Biochemist: The target is an archaeal DNA-binding transcriptional regulator of the Lrp family, possibly just one domain of it, and the binder is an antibody Fv.

Target: MSVGFVLINVTPGKERDVFDLLLKEPDIPEIYPLFGEYDLIAKVMVKDFDQLSDIVFNRIRKINGVTDTKTLTGGKF

Starting binder: VH: QVQLVQSGAEVKKPGSSVKVSCKASGGTSNRYDIHWVRQAPGQGLEWIGRIFILYDSTNYNQKFKGRATITADKSTSTAYMELSSLRSEDTAVYYCARGNVFGYGILSYWGQGTLVTVSS VL: QIQLTQSPSSLSASVGDRVTITCSASSSVSFFYWYQQKPGKAPKAWIYYTSNLQSGVPSRFSGSGSGTDYTLTISSLQPEDFATYYCQQRYGISLTFGGGTKVEIK

Predicted structure:
């Protein structure tokens, strides 16, 4: 089991649409609106880094309205 | 501390509607999902739907699609669940519930429940 | 919609017994949870992400499972553990509860 945290920036006005699509992802248990430089943070729970990378590049970043992401790995909470 | 306070018990006739309120207090309550779950007497738990108040984002159990309407008032952090075309099998305790700070998939905080009785 | 089947629907046990409750999903699920409910009370969150105990849950409780098959175990049953236990799954925005397992005093 691997955990990544993905910081997500969103086109102004698309926050709800992006949140709703992320909520449907079966590997994303937690999504939080943030205050500050990023709009959302998502916890991604996967079996390995390849799956994390696939989710970030092929699912999260493909969502209409996602402008930028930053992936943080190795954190344990 | 997080508190969910629900409106009082209701007695309704078949074919009517009921609207139950759930006021969330303590902390940043509009940043969490509010879920509605019911429990008929002697029966299990049944998920009705949810709302994320900040974004007005809703989803429903397909069983209740067309009969349940979940809304919210952002300024008061109050969620509402309206169930229309009531039948006797809709008699249940209706709960609102909310996740915790880090895991909104498990429902950590529950309202006291609202008994809705549907009888002729 | 994913169906959850809990087994058994009820059981009788003595203080000190090891109790195991199972929950089977009709297809693989993403996240799995357990709740405890006592008569006249709202359910309490008990176990999240399959095996993590909520704050205040005694260490005699454990959860395990993957894919479609999940269990809750009480290693040495105590008087305060007599309750109904519900499993719950999440797959995207869809939540489903199991039918419940009532644990009664023998």
């Amino acid at each position: 089991m691997s955990v990544g945290f993905v910081l997500i920036n969103v086109t102004p006005g698309k926050e709800r649409d992006v949140f709703d699509l992320l909520l449907k992802e079966p590997d994303i248990p937690e999504i939080y609106p943030l205050f500050g430089e990023y709009d959302l943070i998502a916890k991604v729970m996967v079996k390995d880094f390849d799956q994390l990378s696939d989710i970030v590049f092929n699912r999260i970043r493909k969502i209409n309205g996602v402008t930028d992401t930053k992936t943080l790995t190795g954190g344990k909470f | 501390q997080v508190q969910l306070v629900q409106s009082g018990a209701e007695v309704k006739k078949p074919g009517s509607s009921v609207k139950v309120s759930c006021k969330a207090s303590g902390g940043t309550s509009n940043r969490y999902d509010i879920h509605w779950v019911r429990q008929a007497p002697g029966q299990g738990l049944e998920w009705i739907g949810r709302i994320f108040i900040l974004y007005d984002s809703t989803n429903y159990n397909q069983k209740f699609k067309g009969r349940a309407t979940i809304t919210a008032d952002k300024s008061t952090s109050t969620a509402y669940m309206e169930l229309s075309s009531l039948r006797s099998e809709d008699t249940a305790v209706y709960y609102c519930a909310r996740g915790n700070v880090f895991g909104y998939g498990i429902l950590s905080y529950w309202g006291q429940g609202t008994l809705v009785t549907v009888s002729s | 919609q994913i169906q959850l089947t809990q087994s058994p629907s009820s059981l009788s046990a003595s203080v000190g017994d090891r109790v195991t409750i199972t929950c089977s999903a009709s297809s693989s699920v993403s996240f799995f949870y357990w709740y405890q409910q006592k008569p006249g009370k709202a359910p309490k969150a008990w176990i999240y992400y399959t095996s993590n105990l909520q704050s205040g849950v005694p260490s005699r409780f454990s959860g395990s499972g993957s894919g479609t098959d999940y269990t809750l175990t009480i290693s040495s049953l105590q008087p305060e553990d007599f309750a109904t236990y519900y499993c719950q799954q999440r797959y995207g925005i869809s939540l489903t509860f199991g039918g419940g397992t009532k644990v009664e005093i023998k």

Where do they meet?

Structural biologist: At a helix carrying R16, F19, D20 and L23, and along the loop and strand that follow, from P26 to F35. Target residues take no prefix, while H: and L: mark the binder's heavy and light chains, each numbered sequentially. The structures and binding effects are computed, not measured, so they may be mistaken.

Biochemist: The starting binder is our reference, and the first step is H:S57W/H:G103K/L:F31L/L:G92E. H:S57 touches F19 and hydrogen-bonds to D20, L:F31 covers P26 through P29, and the glycines make little contact. Does this make a better binder?

Structural biologist: No, a far worse one is predicted. It has no reliable pose, so contacts can't identify the cause.

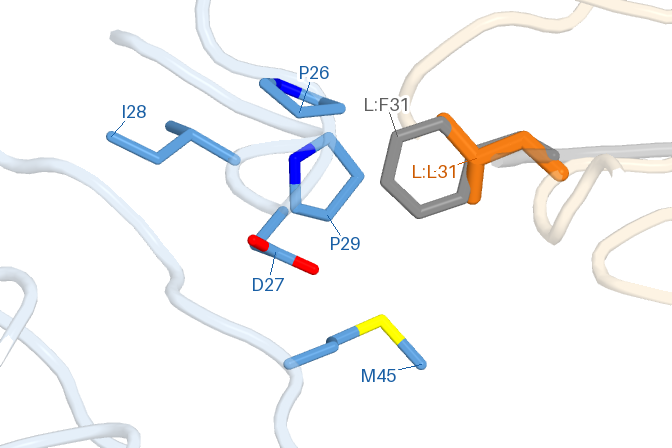
L:F31L overlaid on the reference pose near P26 through P29, with the old side chain gray, the new one orange and target residues blue. These views use one predicted model apiece and draw its polar contacts as dashes; the text counts only contacts that most of the models share.

Biochemist: H:R31N/H:Y104D replaces residues lying against F35 and L23, respectively. Is binding up, down or flat?

Structural biologist: Sharply down in the prediction, with no dependable pose. A carboxylate may suit nonpolar L23 poorly, but neither change is isolated.

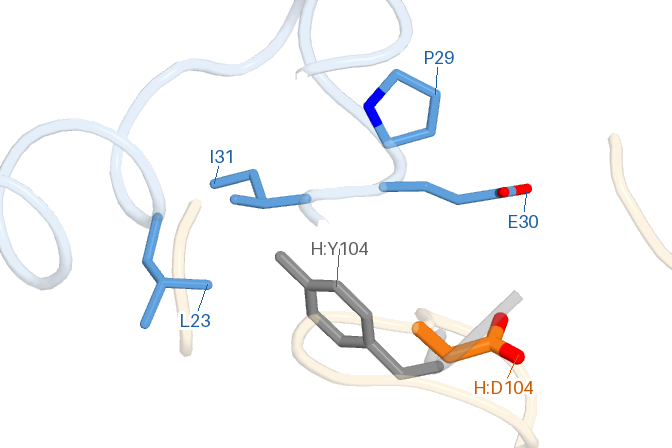
H:Y104D beside L23, P29, E30 and I31.

Biochemist: Say we make H:S57T/H:F102M/L:F31M/L:Y49N. Besides H:S57 at the helix and L:F31 on the loop, that alters H:F102 on Y32 and L:Y49 on P29 and E30. Gain, loss or no real change?

Structural biologist: A large predicted loss, and the binder's placement is uncertain. Removing three aromatic rings plausibly costs too much packing.

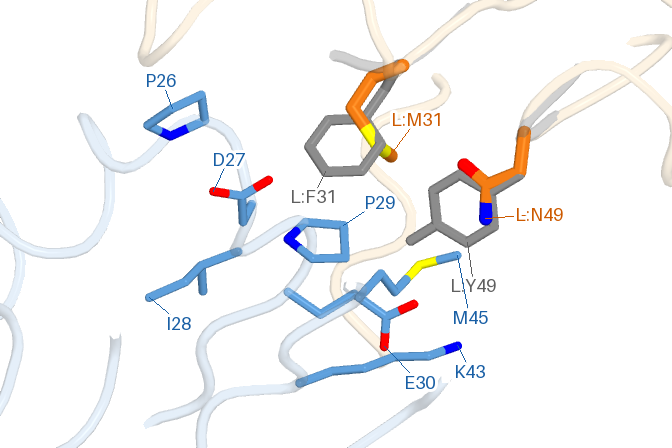
L:F31M/L:Y49N overlaid on the reference pose, near P26 through E30.

Biochemist: Rate H:Y55F/H:G103N/L:S30T/L:Y49L. H:Y55 sits among E15, R16, F19 and P33, H:G103 has no steady partner, and L:S30 and L:Y49 hydrogen-bond to P26 and E30, respectively. Helps, hurts or neutral?

Structural biologist: It's predicted to hurt badly. No trustworthy pose emerges, leaving the reason open.

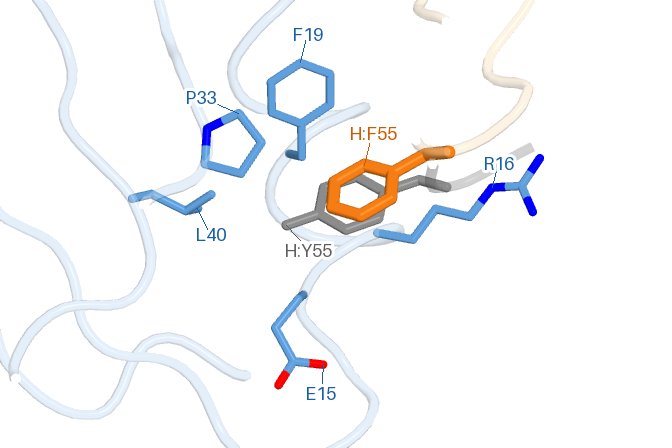
H:Y55F among E15, R16, F19, P33 and L40.

Biochemist: H:L54 touches P33, while L:L95 has no steady target contact. How is binding affected by H:L54F/L:L95W?

Structural biologist: Very positively in the prediction, so this becomes the reference. H:F54 stays on P33, and L:W95 still lacks a target partner. Elsewhere, H:R31 gains P33 and L:F31 trades P26 for M45. The phenyl ring may fit proline better, or the tryptophan may brace the binder's loops.

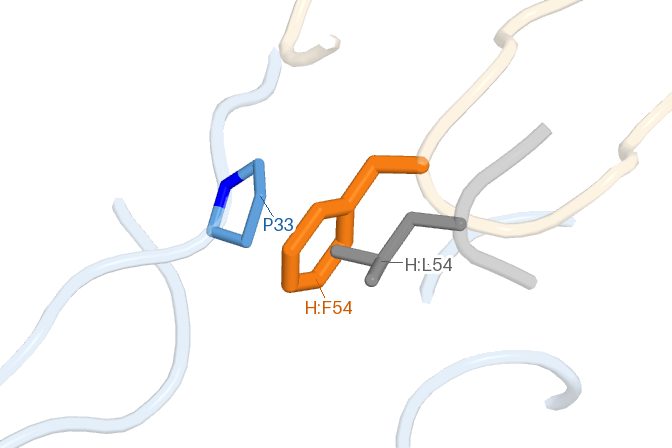
H:L54F beside P33.

Biochemist: H:Y104 now only grazes E30 and K43. Does H:Y104N improve the binder?

Structural biologist: Yes, predicted binding improves, and we keep it. H:N104 makes a backbone hydrogen bond with E30 and also bonds to K43. H:F102 gains I41, L:F31 regains P26, and L:Y49 bonds to K43. A compact, neutral amide probably fits this charged patch better than a bulky ring.

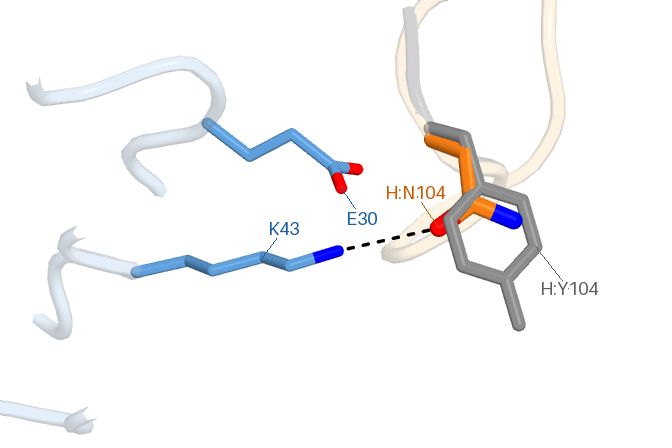
H:Y104N with E30 and K43.

Biochemist: Next is H:S29F/H:R31L/H:Y32S/H:V101I. H:R31 touches P33 and F35 and bonds to P33's backbone, H:V101 meets the target's Y32, and the others lack steady contacts. Up, down or flat?

Structural biologist: Up, as modelled, and all four join the reference. H:L31 keeps only the packing against P33, H:I101 stays on Y32, and H:F54 picks up F35. Better nonpolar packing may outweigh the lost bond, though no single change can take the credit.

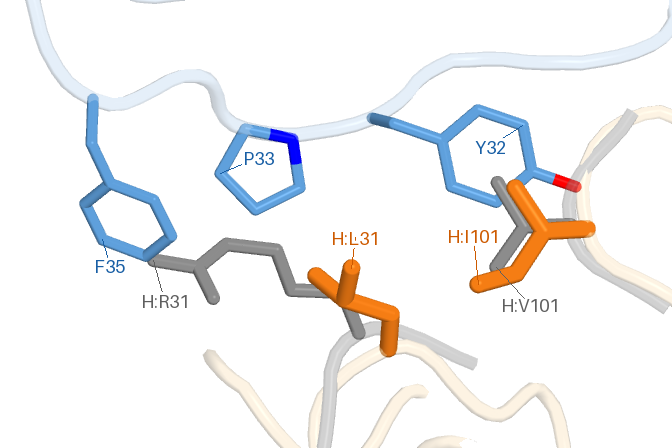
H:R31L/H:V101I near the target's Y32, P33 and F35.

Biochemist: H:Y55 now nestles against E15, R16, F19, P33 and L40, with a backbone bond to R16. Suppose we introduce H:Y55A. Gain, loss or no real change?

Structural biologist: A heavy computed loss, without a settled pose. A methyl group presumably can't fill the ring's space between helix and strand.

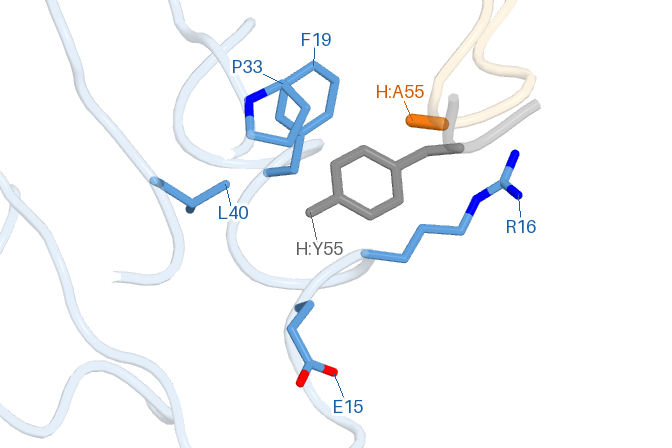
H:Y55A amid E15, R16, F19, P33 and L40.

Biochemist: H:L31 rests on P33, and L:Y49 bonds to K43 and touches M45. Does H:L31D/L:Y49F help, hurt or do neither?

Structural biologist: It hurts predicted binding greatly. H:D31 moves to the target's Y32 and hydrogen-bonds there, while L:F49 touches P29 and M45 but has no hydroxyl for K43. H:F52 loses Y32, and H:F102 loses F5 and I41. The new bond apparently can't repay those losses.

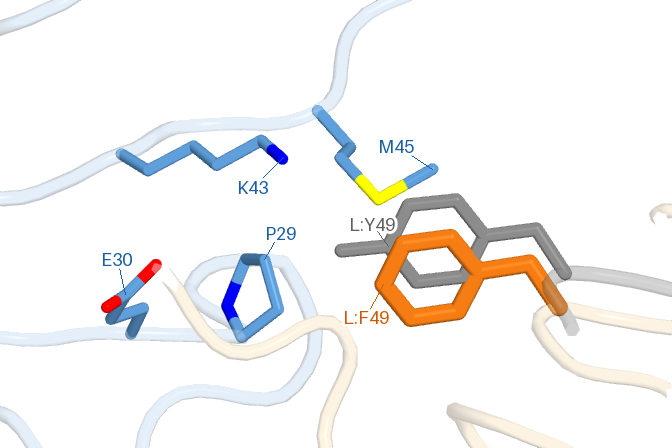
L:Y49F near P29, E30, K43 and M45.

Biochemist: H:F52 spans F19, Y32 and P33. How does H:F52V affect binding?

Structural biologist: Very negatively, by prediction. Valine reaches only F19, and H:S57 loses its own contact there. Although H:R50 gains L23, the ring seems necessary to bridge helix and strand.

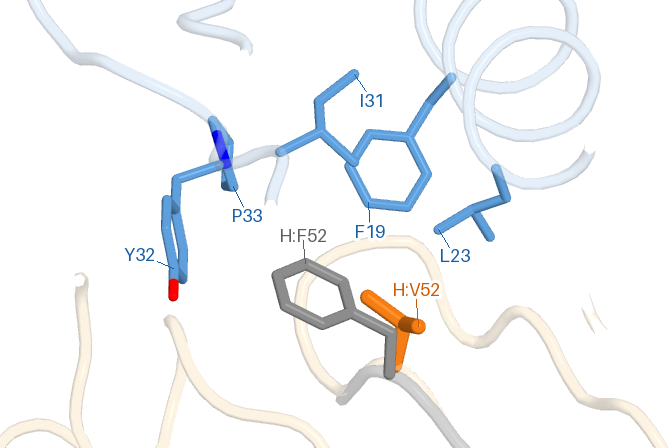
H:F52V with F19, L23, Y32 and P33.

Biochemist: H:R50Q/H:F52N replaces that same ring and an arginine that just brushes L23. Is that a better binder?

Structural biologist: No, it's expected to be much worse. H:Q50 still only brushes L23, H:N52 keeps just F19, and H:F102 loses F5 and its E30 bond. As with valine, the missing ring is the likely cause.

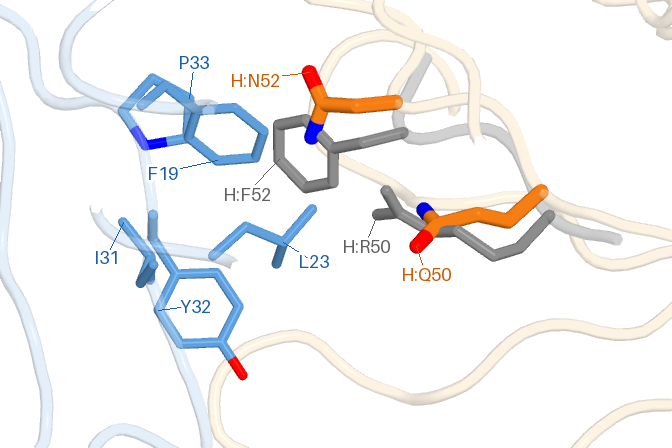
H:R50Q/H:F52N near F19, L23, Y32 and P33.

Biochemist: In H:T28N/H:G99R/H:I101P/L:S94D, only H:I101 starts with a steady contact, on Y32. Binding up, down or flat?

Structural biologist: Down, in the prediction. H:P101 keeps Y32 and H:R99 bonds to P29's backbone, but L:R90 loses its bond to L23's backbone. Replacing a glycine and adding a proline may strain the heavy chain's third binding loop.

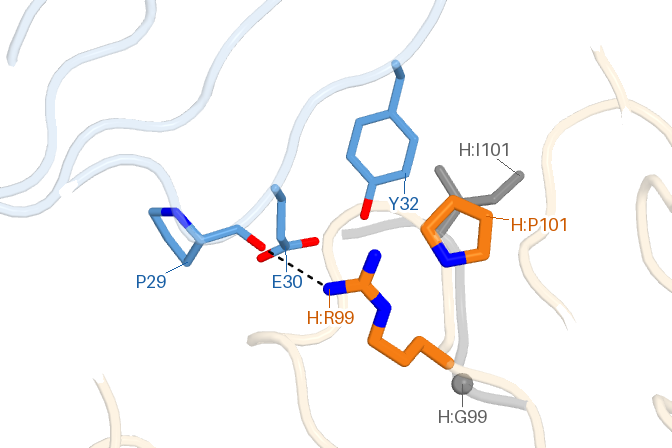
H:G99R/H:I101P beside P29, E30 and Y32.

Biochemist: Say H:Y55R replaces the tyrosine lodged between the helix, P33 and L40. Gain, loss or little difference?

Structural biologist: A large predicted loss, with no convincing pose. Arginine is long, but probably can't reproduce the ring's packing, and it brings positive charge near R16.

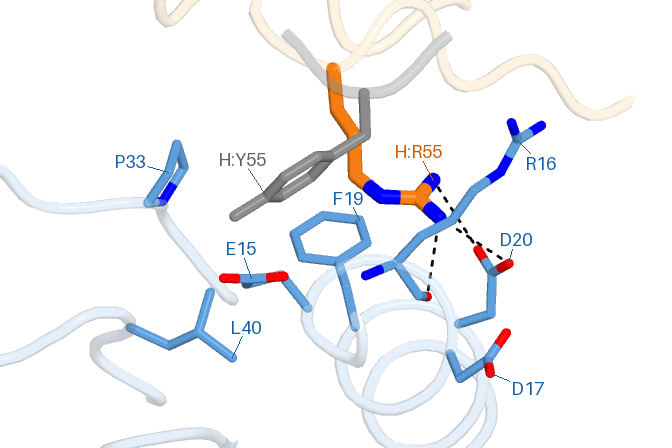
H:Y55R among E15, R16, F19, D20 and P33.

Biochemist: H:D56 has a backbone hydrogen bond with R16. Would you rate H:D56K helpful, harmful or neutral?

Structural biologist: About neutral as computed, so the reference stands. H:K56 keeps the bond, and a backbone contact probably depends little on side-chain charge.

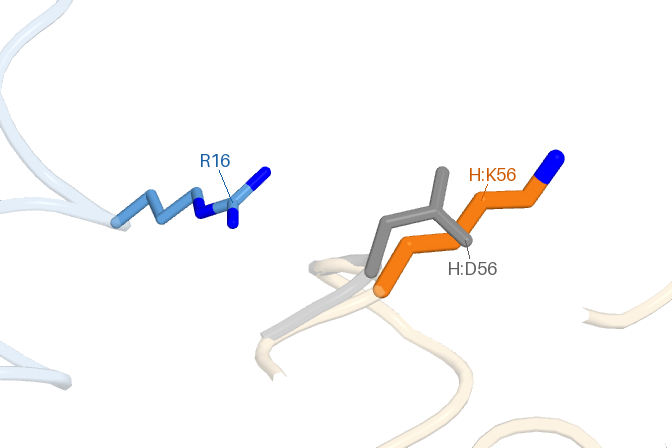
H:D56K beside R16.

Biochemist: H:F52 bridges helix and strand, H:G103 has a backbone bond to E30, L:F31 covers the loop and M45, and L:I93 meets L23 and K24. How does binding respond to H:F52Y/H:G103N/L:F31Y/L:I93Q?

Structural biologist: Very negatively in the prediction, and the pose is unresolved. Polar groups may be unwelcome at these largely nonpolar contacts, but the changes can't be separated.

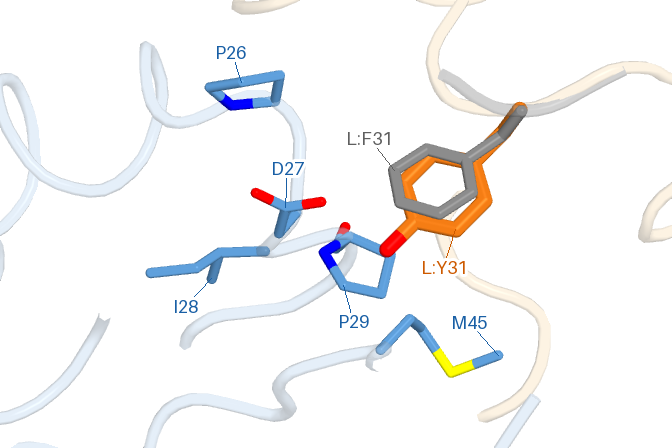
L:F31Y overlaid on the reference pose, near P26 through P29 and M45.

Biochemist: Does H:G103R alone, at that glycine bonded to E30, make a better binder?

Structural biologist: No, predicted binding is far weaker. The backbone bond survives and L:Y49 gains a bond to E30, but H:F52 loses Y32, H:F102 loses F5 and H:N104 loses K43. A large side chain seems to displace its neighbours.

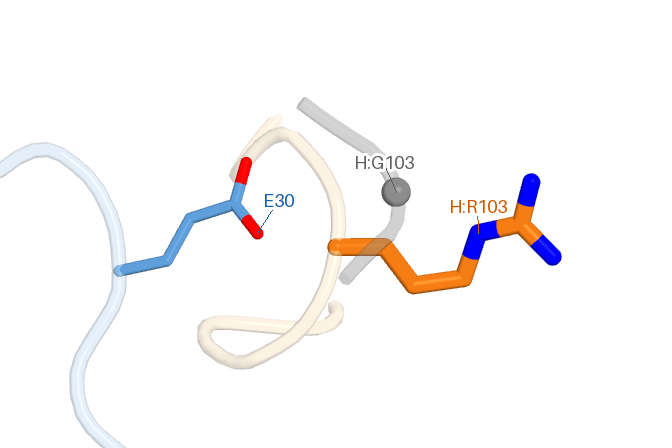
H:G103R beside E30.

Biochemist: H:N100K/H:G103H changes that glycine and an asparagine that skims E30 and Y32. Up, down or flat?

Structural biologist: Down, as modelled. H:K100 remains peripheral and H:H103 keeps the backbone bond, so the contacts don't explain it. Glycine's small size or flexibility may matter.

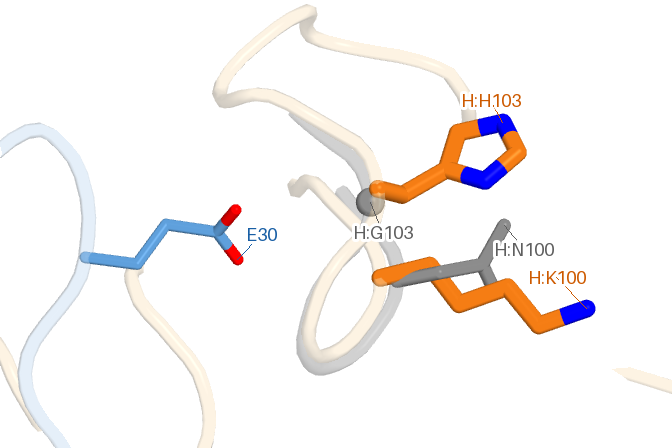
H:N100K/H:G103H near E30.

Biochemist: Imagine H:Y55F/H:N100G/H:F102M/L:R90N. H:Y55 lies against the helix and H:N100 is peripheral. H:F102 touches F5, Y32 and I41, with backbone bonds to E30 and Y32, and L:R90 bonds to the backbones of L23 and P29. Gain, loss or no real change?

Structural biologist: A large predicted loss. H:F55 keeps the tyrosine's contacts and H:G100 grazes Y32, but H:M102 loses I41 and the E30 bond, and L:N90 holds nothing steadily. That suggests the latter two changes are costly, without clearing the others.

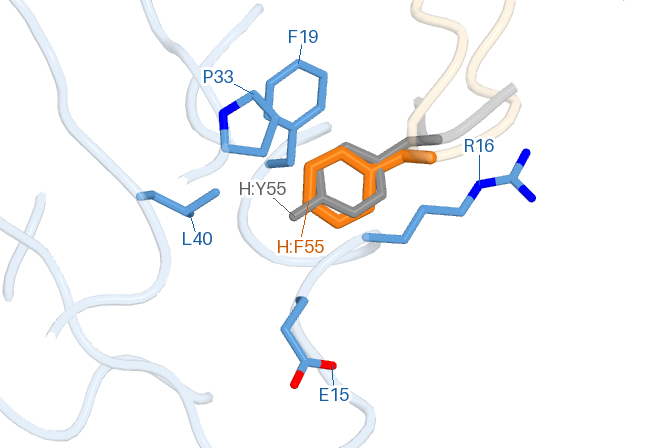
H:Y55F with E15, R16, F19, P33 and L40.

Biochemist: Which design comes out best overall?

Structural biologist: The one carrying H:S29F/H:R31L/H:Y32S/H:L54F/H:V101I/H:Y104N/L:L95W. It has a confidently modelled interface and is predicted to bind far better than the start.

Final binder: VH: QVQLVQSGAEVKKPGSSVKVSCKASGGTFNLSDIHWVRQAPGQGLEWIGRIFIFYDSTNYNQKFKGRATITADKSTSTAYMELSSLRSEDTAVYYCARGNIFGNGILSYWGQGTLVTVSS VL: QIQLTQSPSSLSASVGDRVTITCSASSSVSFFYWYQQKPGKAPKAWIYYTSNLQSGVPSRFSGSGSGTDYTLTISSLQPEDFATYYCQQRYGISWTFGGGTKVEIK

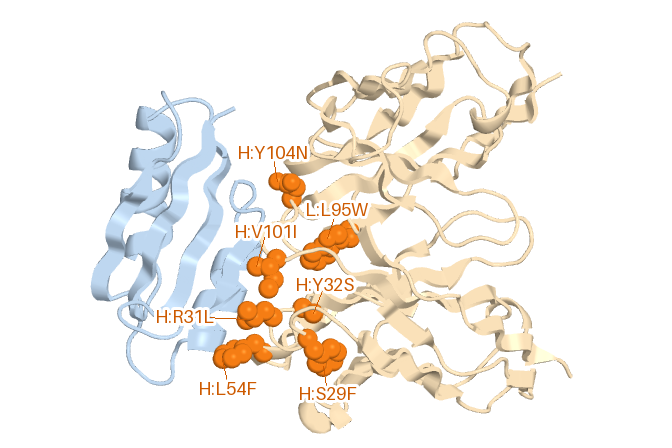
The final complex, with the target pale blue, the binder pale orange and side chains that differ from the start as orange spheres.

Biochemist: So what does this target want from a binder?

Structural biologist: The predictions favor aromatic rings at H:52 and H:55, around F19 and P33, glycine at H:103 beside E30, and a small, neutral hydrogen-bonding residue at H:104 for K43. Single changes support each of those.

Less directly, from grouped changes, they favor H:F54 and H:L31 on P33, H:I101 and H:F102 on Y32, and L:F31 across the loop, with L:W95 possibly in a supporting role. L:Y49 supplies a hydroxyl for K43, and L:R90 reaches the target's backbone.

They argue against losing the central rings, adding bulk at H:103, or trading established packing for one new hydrogen bond. H:56, which makes a backbone contact, appears to tolerate even a reversal of charge.